Designing a minibinder for a terminase domain

How can a small protein cover a surface where hydrophobic side chains, the polar backbone of a strand and positively charged arginines lie side by side? That is the problem at this site on a bacterial terminase large subunit gp17-like C-terminal domain-containing protein.

The target sequence is: MIEQHWPRIAGLHCQADGGIAAVWLAHDKDADCVHLYDSCLFRREVLAVVADGIKARGGWVPIAWAPGGKDIVERLLERGLNTLTEPAKDSPALAEAASLEIWERMRSGRFKAARQLTEWLDEFQAFGRREGQVPLDGYPLMSATRHAASMLSWAMRKADRGRRNYPETAIV

The 67-residue starting binder is: MRKKEDDEFIFIGAVMVYGFIAIIKRGEPVTKEQAQEFLDILEKHSEEFEPEEVKEYRKLLKRALRR

Predicted complex (target, then binder):
Amino acid sequence: MIEQHWPRIAGLHCQADGGIAAVWLAHDKDADCVHLYDSCLFRREVLAVVADGIKARGGWVPIAWAPGGKDIVERLLERGLNTLTEPAKDSPALAEAASLEIWERMRSGRFKAARQLTEWLDEFQAFGRREGQVPLDGYPLMSATRHAASMLSWAMRKADRGRRNYPETAIV
Amino acid sequence: MRKKEDDEFIFIGAVMVYGFIAIIKRGEPVTKEQAQEFLDILEKHSEEFEPEEVKEYRKLLKRALRR
Repeated sequence: MIEQHWPRIAGLHCQADGGIAAVWLAHDKDADCVHLYDSCLFRREVLAVVADGIKARGGWVPIAWAPGGKDIVERLLERGLNTLTEPAKDSPALAEAASLEIWERMRSGRFKAARQLTEWLDEFQAFGRREGQVPLDGYPLMSATRHAASMLSWAMRKADRGRRNYPETAIV
Repeated sequence: MRKKEDDEFIFIGAVMVYGFIAIIKRGEPVTKEQAQEFLDILEKHSEEFEPEEVKEYRKLLKRALRR
């Protein structure tokens, strides 16, 4: 159901315990609607397995990440994955701002998720009941979503795969 | 939820509304600010819900606003 011309971006979040979460977004630019079409939580997997899992979902898709994952991101880059050169900003204040933008998309019909992603949906519901600052840990699929969404301008169309990573709509 | 349950993708605002309605139905406390937010989502995106759901949820949310 994802149109081939919709640019795509993934988000990656690395937890201190070795867990790695990934989500995949496609951006319907005509409707300005984000579609979360895949997600995966890797629990204590060797990095080759993580890389293969990501490649199976499109190794050409740019991967947004946060500074706490730099070591893993560099190893994934060495394995041929398309990790972005600059990390997402993820201070508590910036995570709050990014979360508010995602919330606005959700309220206004501009954010959808695939029905089968039950782990993501369960985490979303738990995440949405909390109060206070956006937690930077403990909700890895939500963090991965935030990283991808905050760098949505870097999403890449499938037709452009193999080109250098830069914002497709740099003016937007 | 006939048409939306057949779609590959879910409007996440509807998930938020369903979750909030479940809280109300369990008798758990909610704020007027929350009830207004979800009423706004329901009314703005009523086509994402079944007509019977819209009717029921509107009633529950408006009741929460009157407390």

Nothing here is measured in a laboratory: the structures are predicted, and each outcome is judged by a computed score.

Residues numbered above 100 always belong to the target. At the outset, the binder's short strand, Phe9 to Phe11, lies against the target strand around Ala113. Its first helix faces Met106 and Phe124, and its second meets Trp103 and Arg107. Each trial modifies the best design so far, which we call the parent sequence.

Trial 1, G13M, scores below the parent sequence. The binder's Gly13, in the first helix, only grazes Met106, and with methionine there the binder cannot be placed reliably. There may be little room for a long side chain, so glycine's size could matter. It stays.

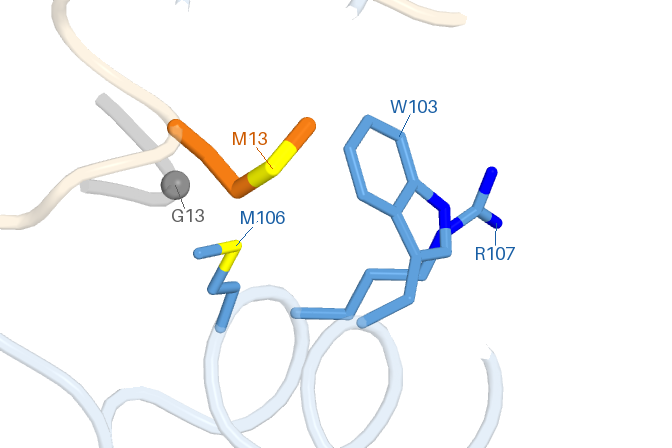
G13M is shown near target Trp103, Met106 and Arg107, with the old residue gray, the new one orange and the target's residues blue. Only one of the repeated predictions is pictured each time, with dashes for its possible hydrogen bonds; only those that persist from model to model count as bonds in the text.

Trial 2, K4N+G19M, ranks better and becomes the parent sequence. In the binder's opening loop, Asn4 gives up the backbone hydrogen bond that Lys4 makes to Arg115. In the first helix, Met19 reaches Gln125 and Gly128, where glycine has no lasting contact. The added packing is a plausible cause, although the two substitutions are not separated.

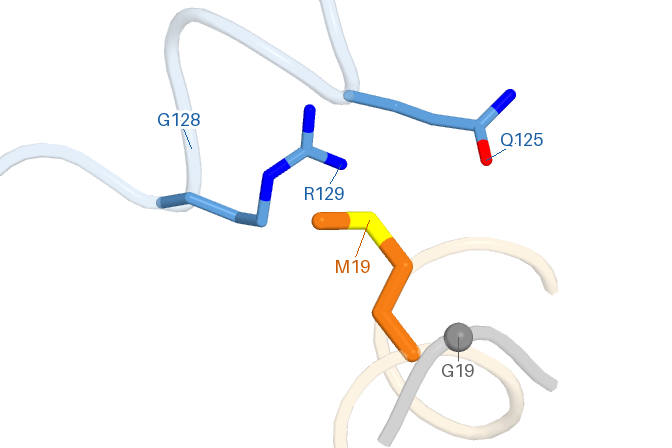
G19M is shown with target Gln125, Gly128 and Arg129.

Trial 3, F9H+F11Y, is predicted to be severely damaging. The binder's Phe9 nestles among the target's Ile2, His35, Tyr37 and Lys112 to Ala114. The smaller, more polar histidine picks up target Met1 but loses Ile2, Tyr37 and Lys112. Binder Tyr11 keeps the contact with Gly109 and adds hydrogen bonds to the backbone of Met106 and Arg107, while binder Val15 leaves Gln125. The new bonds apparently cannot repay the lost packing.

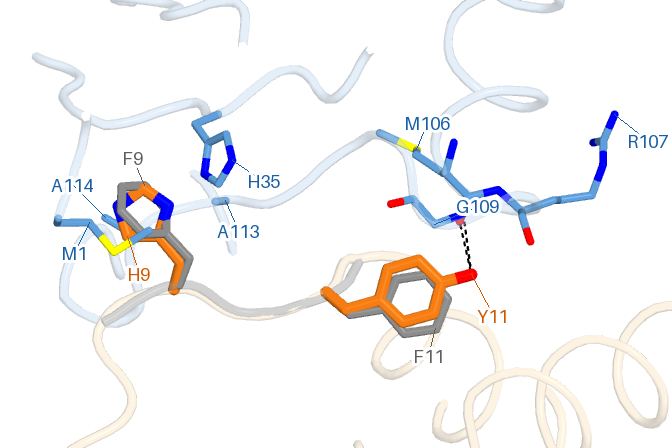
F9H+F11Y is shown with target residues including His35, Met106, Arg107 and Gly109.

Trial 4, F9L+G13A, ranks far worse. Leucine at binder position 9 is hydrophobic but misses the target's Ile2 and Tyr37, and binder Ala13 merely brushes Met106 and Arg107. The binder's Glu8 also loses its hydrogen bond to target Met1, and its Ile12 parts from Lys112. Losing the aromatic ring may matter, but so may replacing the glycine.

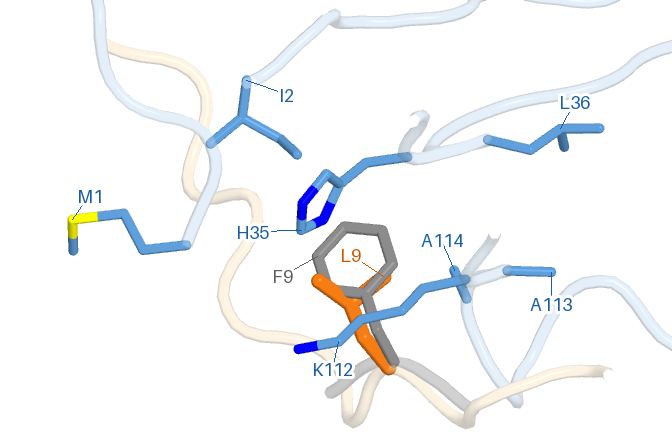
F9L is shown with target Ile2, His35 and Lys112 to Ala114.

Trial 5, I12R+M19K, is far inferior by the score. The binder's Ile12 sits in a largely hydrophobic pocket formed by Met106, Phe111, Lys112, Ala113, Trp120 and Phe124, while its Met19 rests on Gln125 and Gly128. With both made positive, no dependable arrangement of the complex emerges. Burying arginine in that pocket is probably costly, though the lysine may contribute.

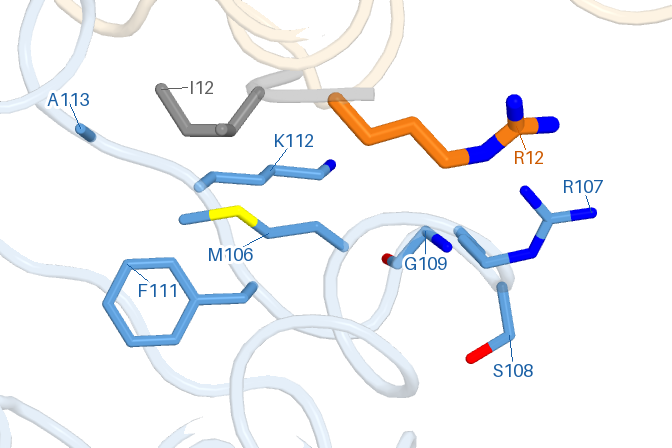
I12R is shown with target residues including Met106, Phe111 and Ala113.

Trial 6, M16A, is predicted to be advantageous and is carried forward. Met16, on the binder's first helix, touches Trp103, Met106 and Phe124, whereas alanine touches only Trp103. The contacts alone do not explain the gain. Alanine favors helices, and its small size might also relieve crowding.

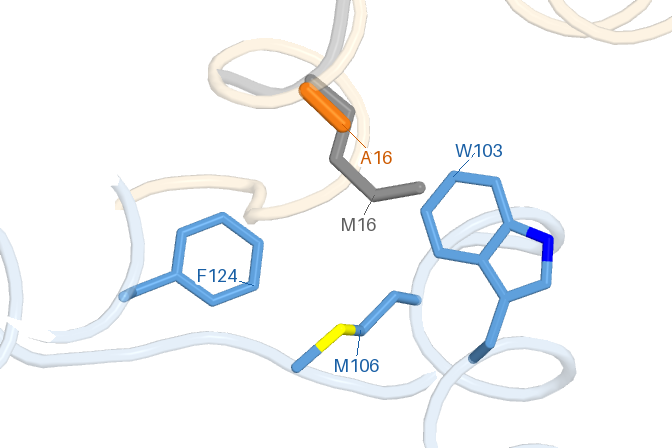
M16A is shown with target Trp103, Met106 and Phe124.

Trial 7, E37I+I41A, scores far below the parent sequence. On the binder's second helix, Glu37 lies against Trp103 and hydrogen-bonds to it, and Ile41 covers Trp103 and Arg107. The variant has no trustworthy placement. Isoleucine's side chain cannot make that bond and alanine offers less surface, so together they may undo this helix's hold.

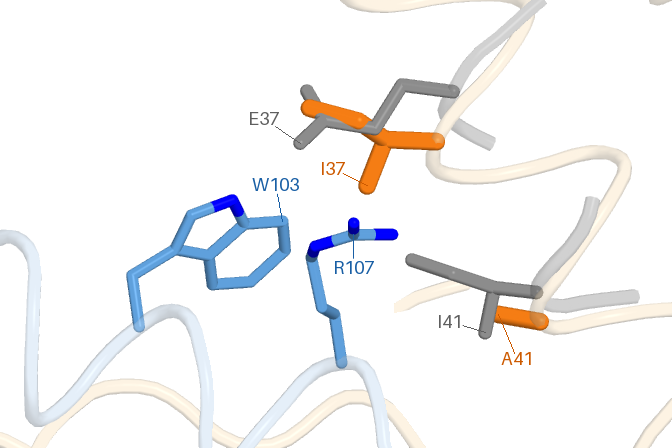
E37I+I41A is laid onto the parent's pose beside target Trp103 and Arg107.

Trial 8, K44R, leaves the ranking about the same. The binder's Lys44 has no consistent partner on the target, and arginine brings its positive charge close to Arg107. Any repulsion seems to cost little, and the parent sequence keeps lysine.

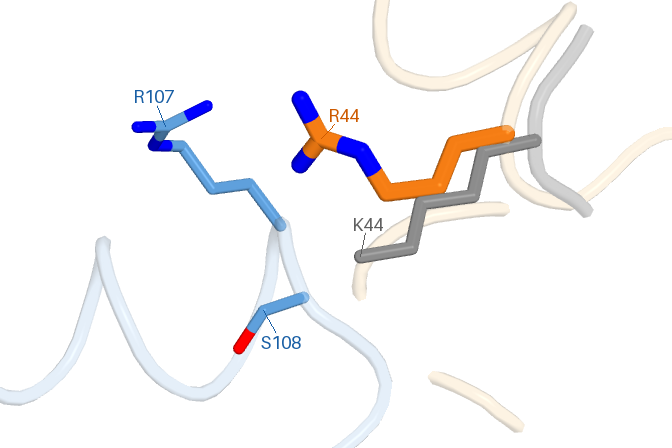
K44R is shown with target Arg107 and Ser108.

Trial 9, I12V+I23K, is superior by the score, and both substitutions are kept. Binder Val12, one carbon smaller than isoleucine, retains the same pocket neighbors and the backbone hydrogen bond with Phe111. Binder Lys23 just reaches Glu131, where isoleucine has no stable contact, and binder Ile10 gains Leu121. An easier fit in the pocket or a mild charge attraction could be responsible.

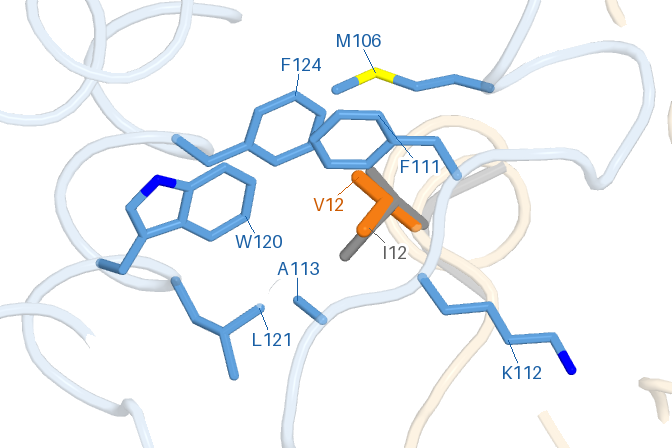
I12V is shown with target residues including Met106, Phe111, Trp120 and Phe124.

Trial 10, I41M+H45F, is expected to give a stronger binder and supplies the new parent sequence. On the binder's second helix, Met41 covers Trp103 and Arg107 as isoleucine does. Phe45 trades histidine's hydrogen bond to the Arg107 backbone for packing against Arg107 and Gly109. Binder Lys44 now meets Ser108, while binder Ile10 loses Leu121. Broader nonpolar coverage may suit this patch, but neither substitution can claim the gain alone.

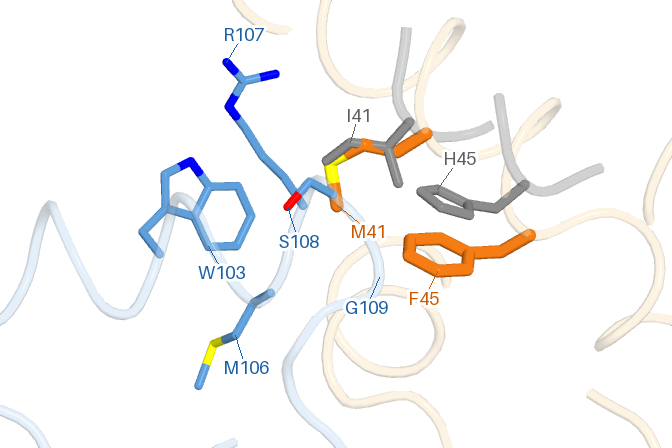
I41M+H45F is shown with target Trp103 and Met106 to Gly109.

Trial 11, E8G, is predicted to be tolerated, with no gain, and is not adopted. Removing the side chain of binder Glu8 removes its hydrogen bond to the backbone of target Met1, but the main-chain bond with Arg115 survives. Binder Asp7 switches its backbone bond from Arg115 to target Met1, which suggests an adaptable loop.

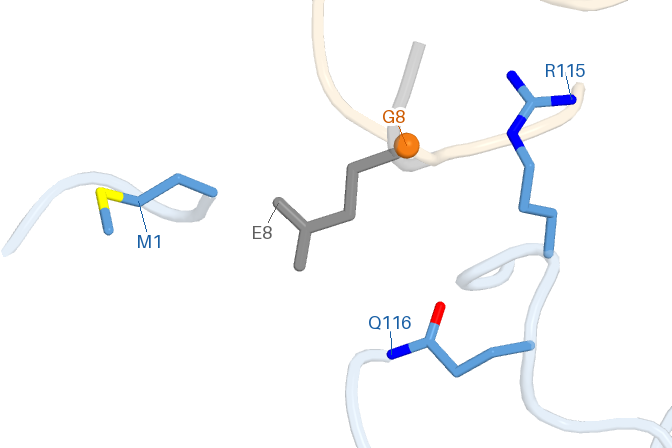
E8G is shown with target Met1, Arg115 and Gln116.

Trial 12, E5R+E48D, scores about level with the parent sequence, which stands. Binder Arg5 leans on Arg115 as glutamate does, despite the like charge, and the shorter binder Asp48 loses a glancing contact with the same arginine. Charge matching at this edge appears to count for little.

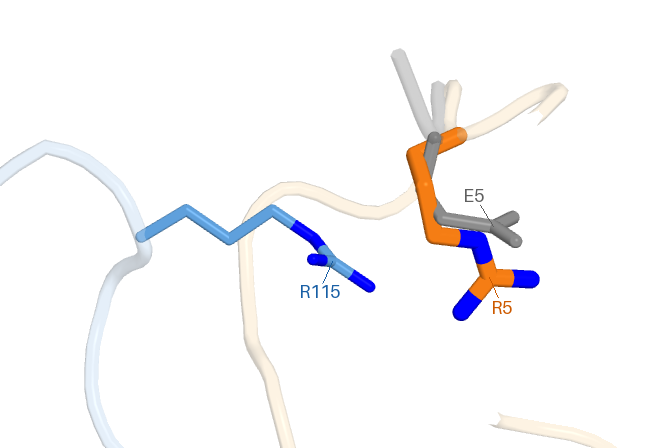
E5R is shown with target Arg115.

Trial 13, E8I+F38D, is expected to give a much weaker binder. Binder Ile8 loses the bond to target Met1 and keeps the backbone bond with Arg115, just as the tolerated glycine does. Suspicion therefore falls on binder position 38, where phenylalanine lies against Trp103 and aspartate makes no lasting contact. A charge replacing that ring could also disturb the binder's own packing.

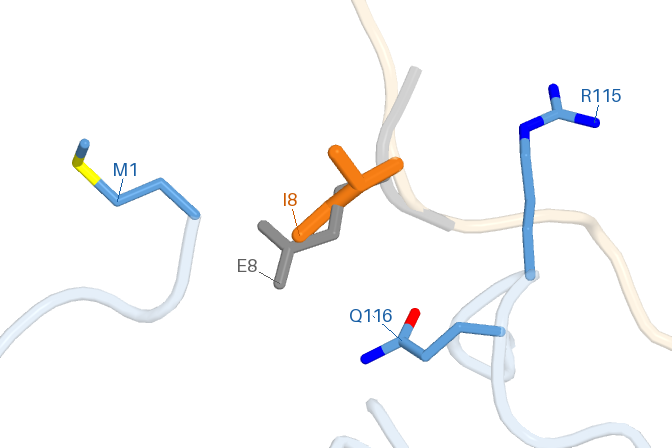
E8I is shown with target Met1, Arg115 and Gln116.

Trial 14, I10A+F11Y, ranks about the same and is set aside. Binder Ala10 preserves isoleucine's backbone bond with Ala113 and its contact with Arg115, while binder Tyr11 rests on Gly109 and Lys112 like phenylalanine. Arg115 gains a backbone hydrogen bond with binder Phe9 and a salt bridge with binder Glu48. Tolerance of tyrosine here points toward F9H as the problem in trial 3, although the surrounding sequence differs.

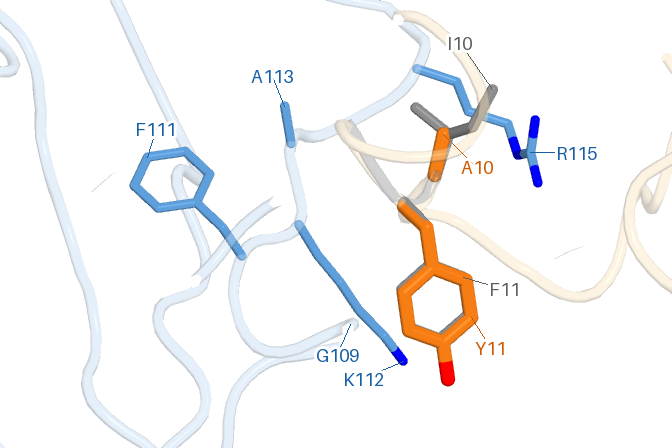
I10A+F11Y is shown with target Gly109, Phe111, Lys112, Ala113 and Arg115.

Trial 15, F9Y+K44L, is neutral by the score, so the parent sequence is unchanged. Binder Tyr9 keeps all of phenylalanine's neighbors, including the target's Ile2 and Tyr37, which histidine and leucine both miss. Binder Leu44 touches Ser108 as lysine does. A six-membered aromatic ring seems to be what suits position 9.

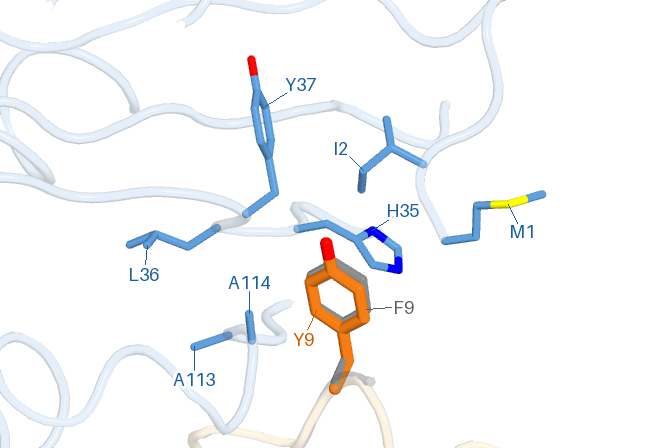
F9Y is shown with target residues including Ile2, His35 and Tyr37.

Trial 16, E8K, makes no appreciable difference to the ranking and is not kept. Reversing the charge at binder position 8 sacrifices the bond to target Met1, yet the backbone bond with Arg115 persists. It does so with every residue tried here, suggesting that the main chain does the work.

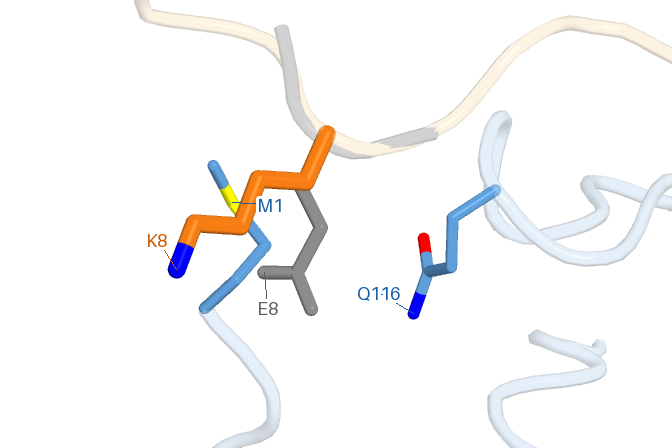
E8K is shown with target Met1 and Gln116.

Trial 17, M19L, scores on a par with the parent sequence, and methionine stays. Binder Met19 by now touches Phe124, Gln125 and Gly128, and leucine retains the first two. Binder Ala16 gains Phe124, while binder Arg26 approaches the like-charged Arg129. Either hydrophobic side chain appears adequate for this stretch of target helix.

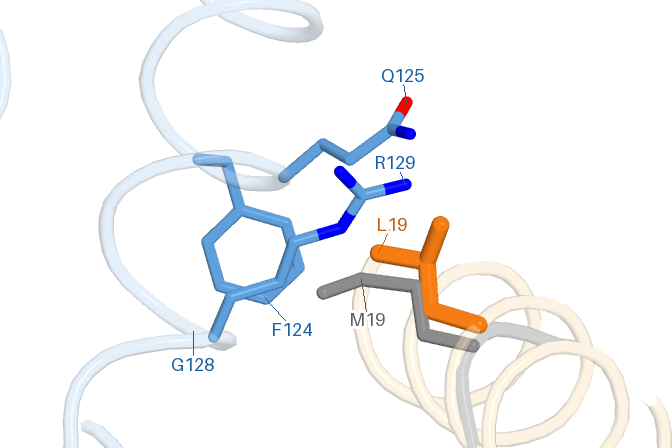
M19L is shown with target Phe124, Gln125, Gly128 and Arg129.

Trial 18, E5L+E37Q, is predicted to be tolerated without improving on the parent sequence. Binder Leu5 loses glutamate's contact with Arg115. Binder Gln37 gives up both the hydrogen bond to Trp103 and the salt bridge that Glu37 now makes with Arg107, but it still lies against both residues. Those polar bonds thus seem dispensable here, and the loss in trial 7 may owe more to shape and packing.

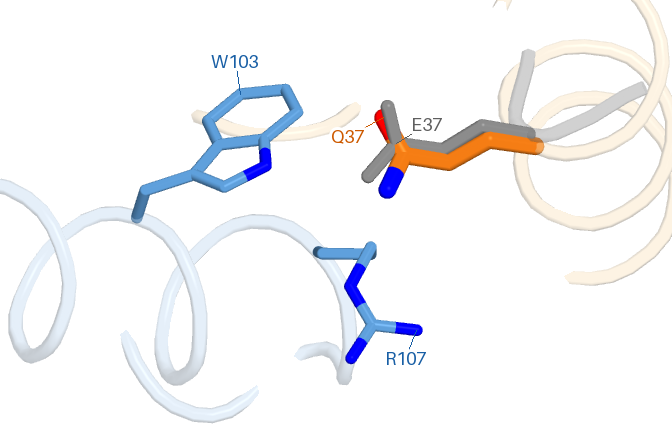
E37Q is shown with target Trp103 and Arg107.

The best design overall comes from trial 10 and ranks far better than the start, with a confidently predicted interface. It carries K4N+I12V+M16A+G19M+I23K+I41M+H45F.

Its sequence is: MRKNEDDEFIFVGAVAVYMFIAKIKRGEPVTKEQAQEFLDMLEKFSEEFEPEEVKEYRKLLKRALRR

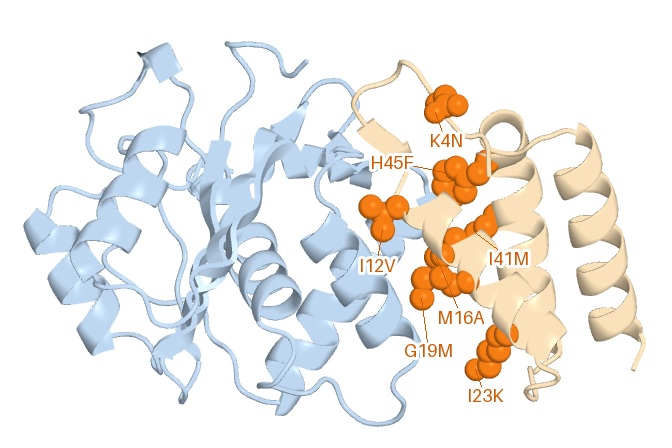
The whole final complex shows the target in pale blue and the binder in pale orange, with side chains that differ from the start as orange spheres.

So what does this target want? The predictions favor a binder whose backbone at positions 8, 10 and 12 pairs with Arg115, Ala113 and Phe111, with hydrophobic side chains fitted around those bonds. They favor phenylalanine or tyrosine at binder position 9, reaching the target's Ile2 and Tyr37, and valine or isoleucine at 12, in the pocket by Trp120 and Phe124. Along the first helix they prefer glycine at 13, alanine at 16, and methionine or leucine at 19. On the second they favor Phe38, Met41 and Phe45 over the patch around Trp103 and Arg107, with glutamate or glutamine at 37.

Binder positions 5, 8 and 44 accept varied side chains in these models. What the predictions disfavor is bulk at 13 or 16 and, judging from paired substitutions, a smaller side chain at 9, charge at 12 or 38, and isoleucine at 37 combined with alanine at 41. Overall, they reward well-fitted nonpolar surface more consistently than extra hydrogen bonds or salt bridges.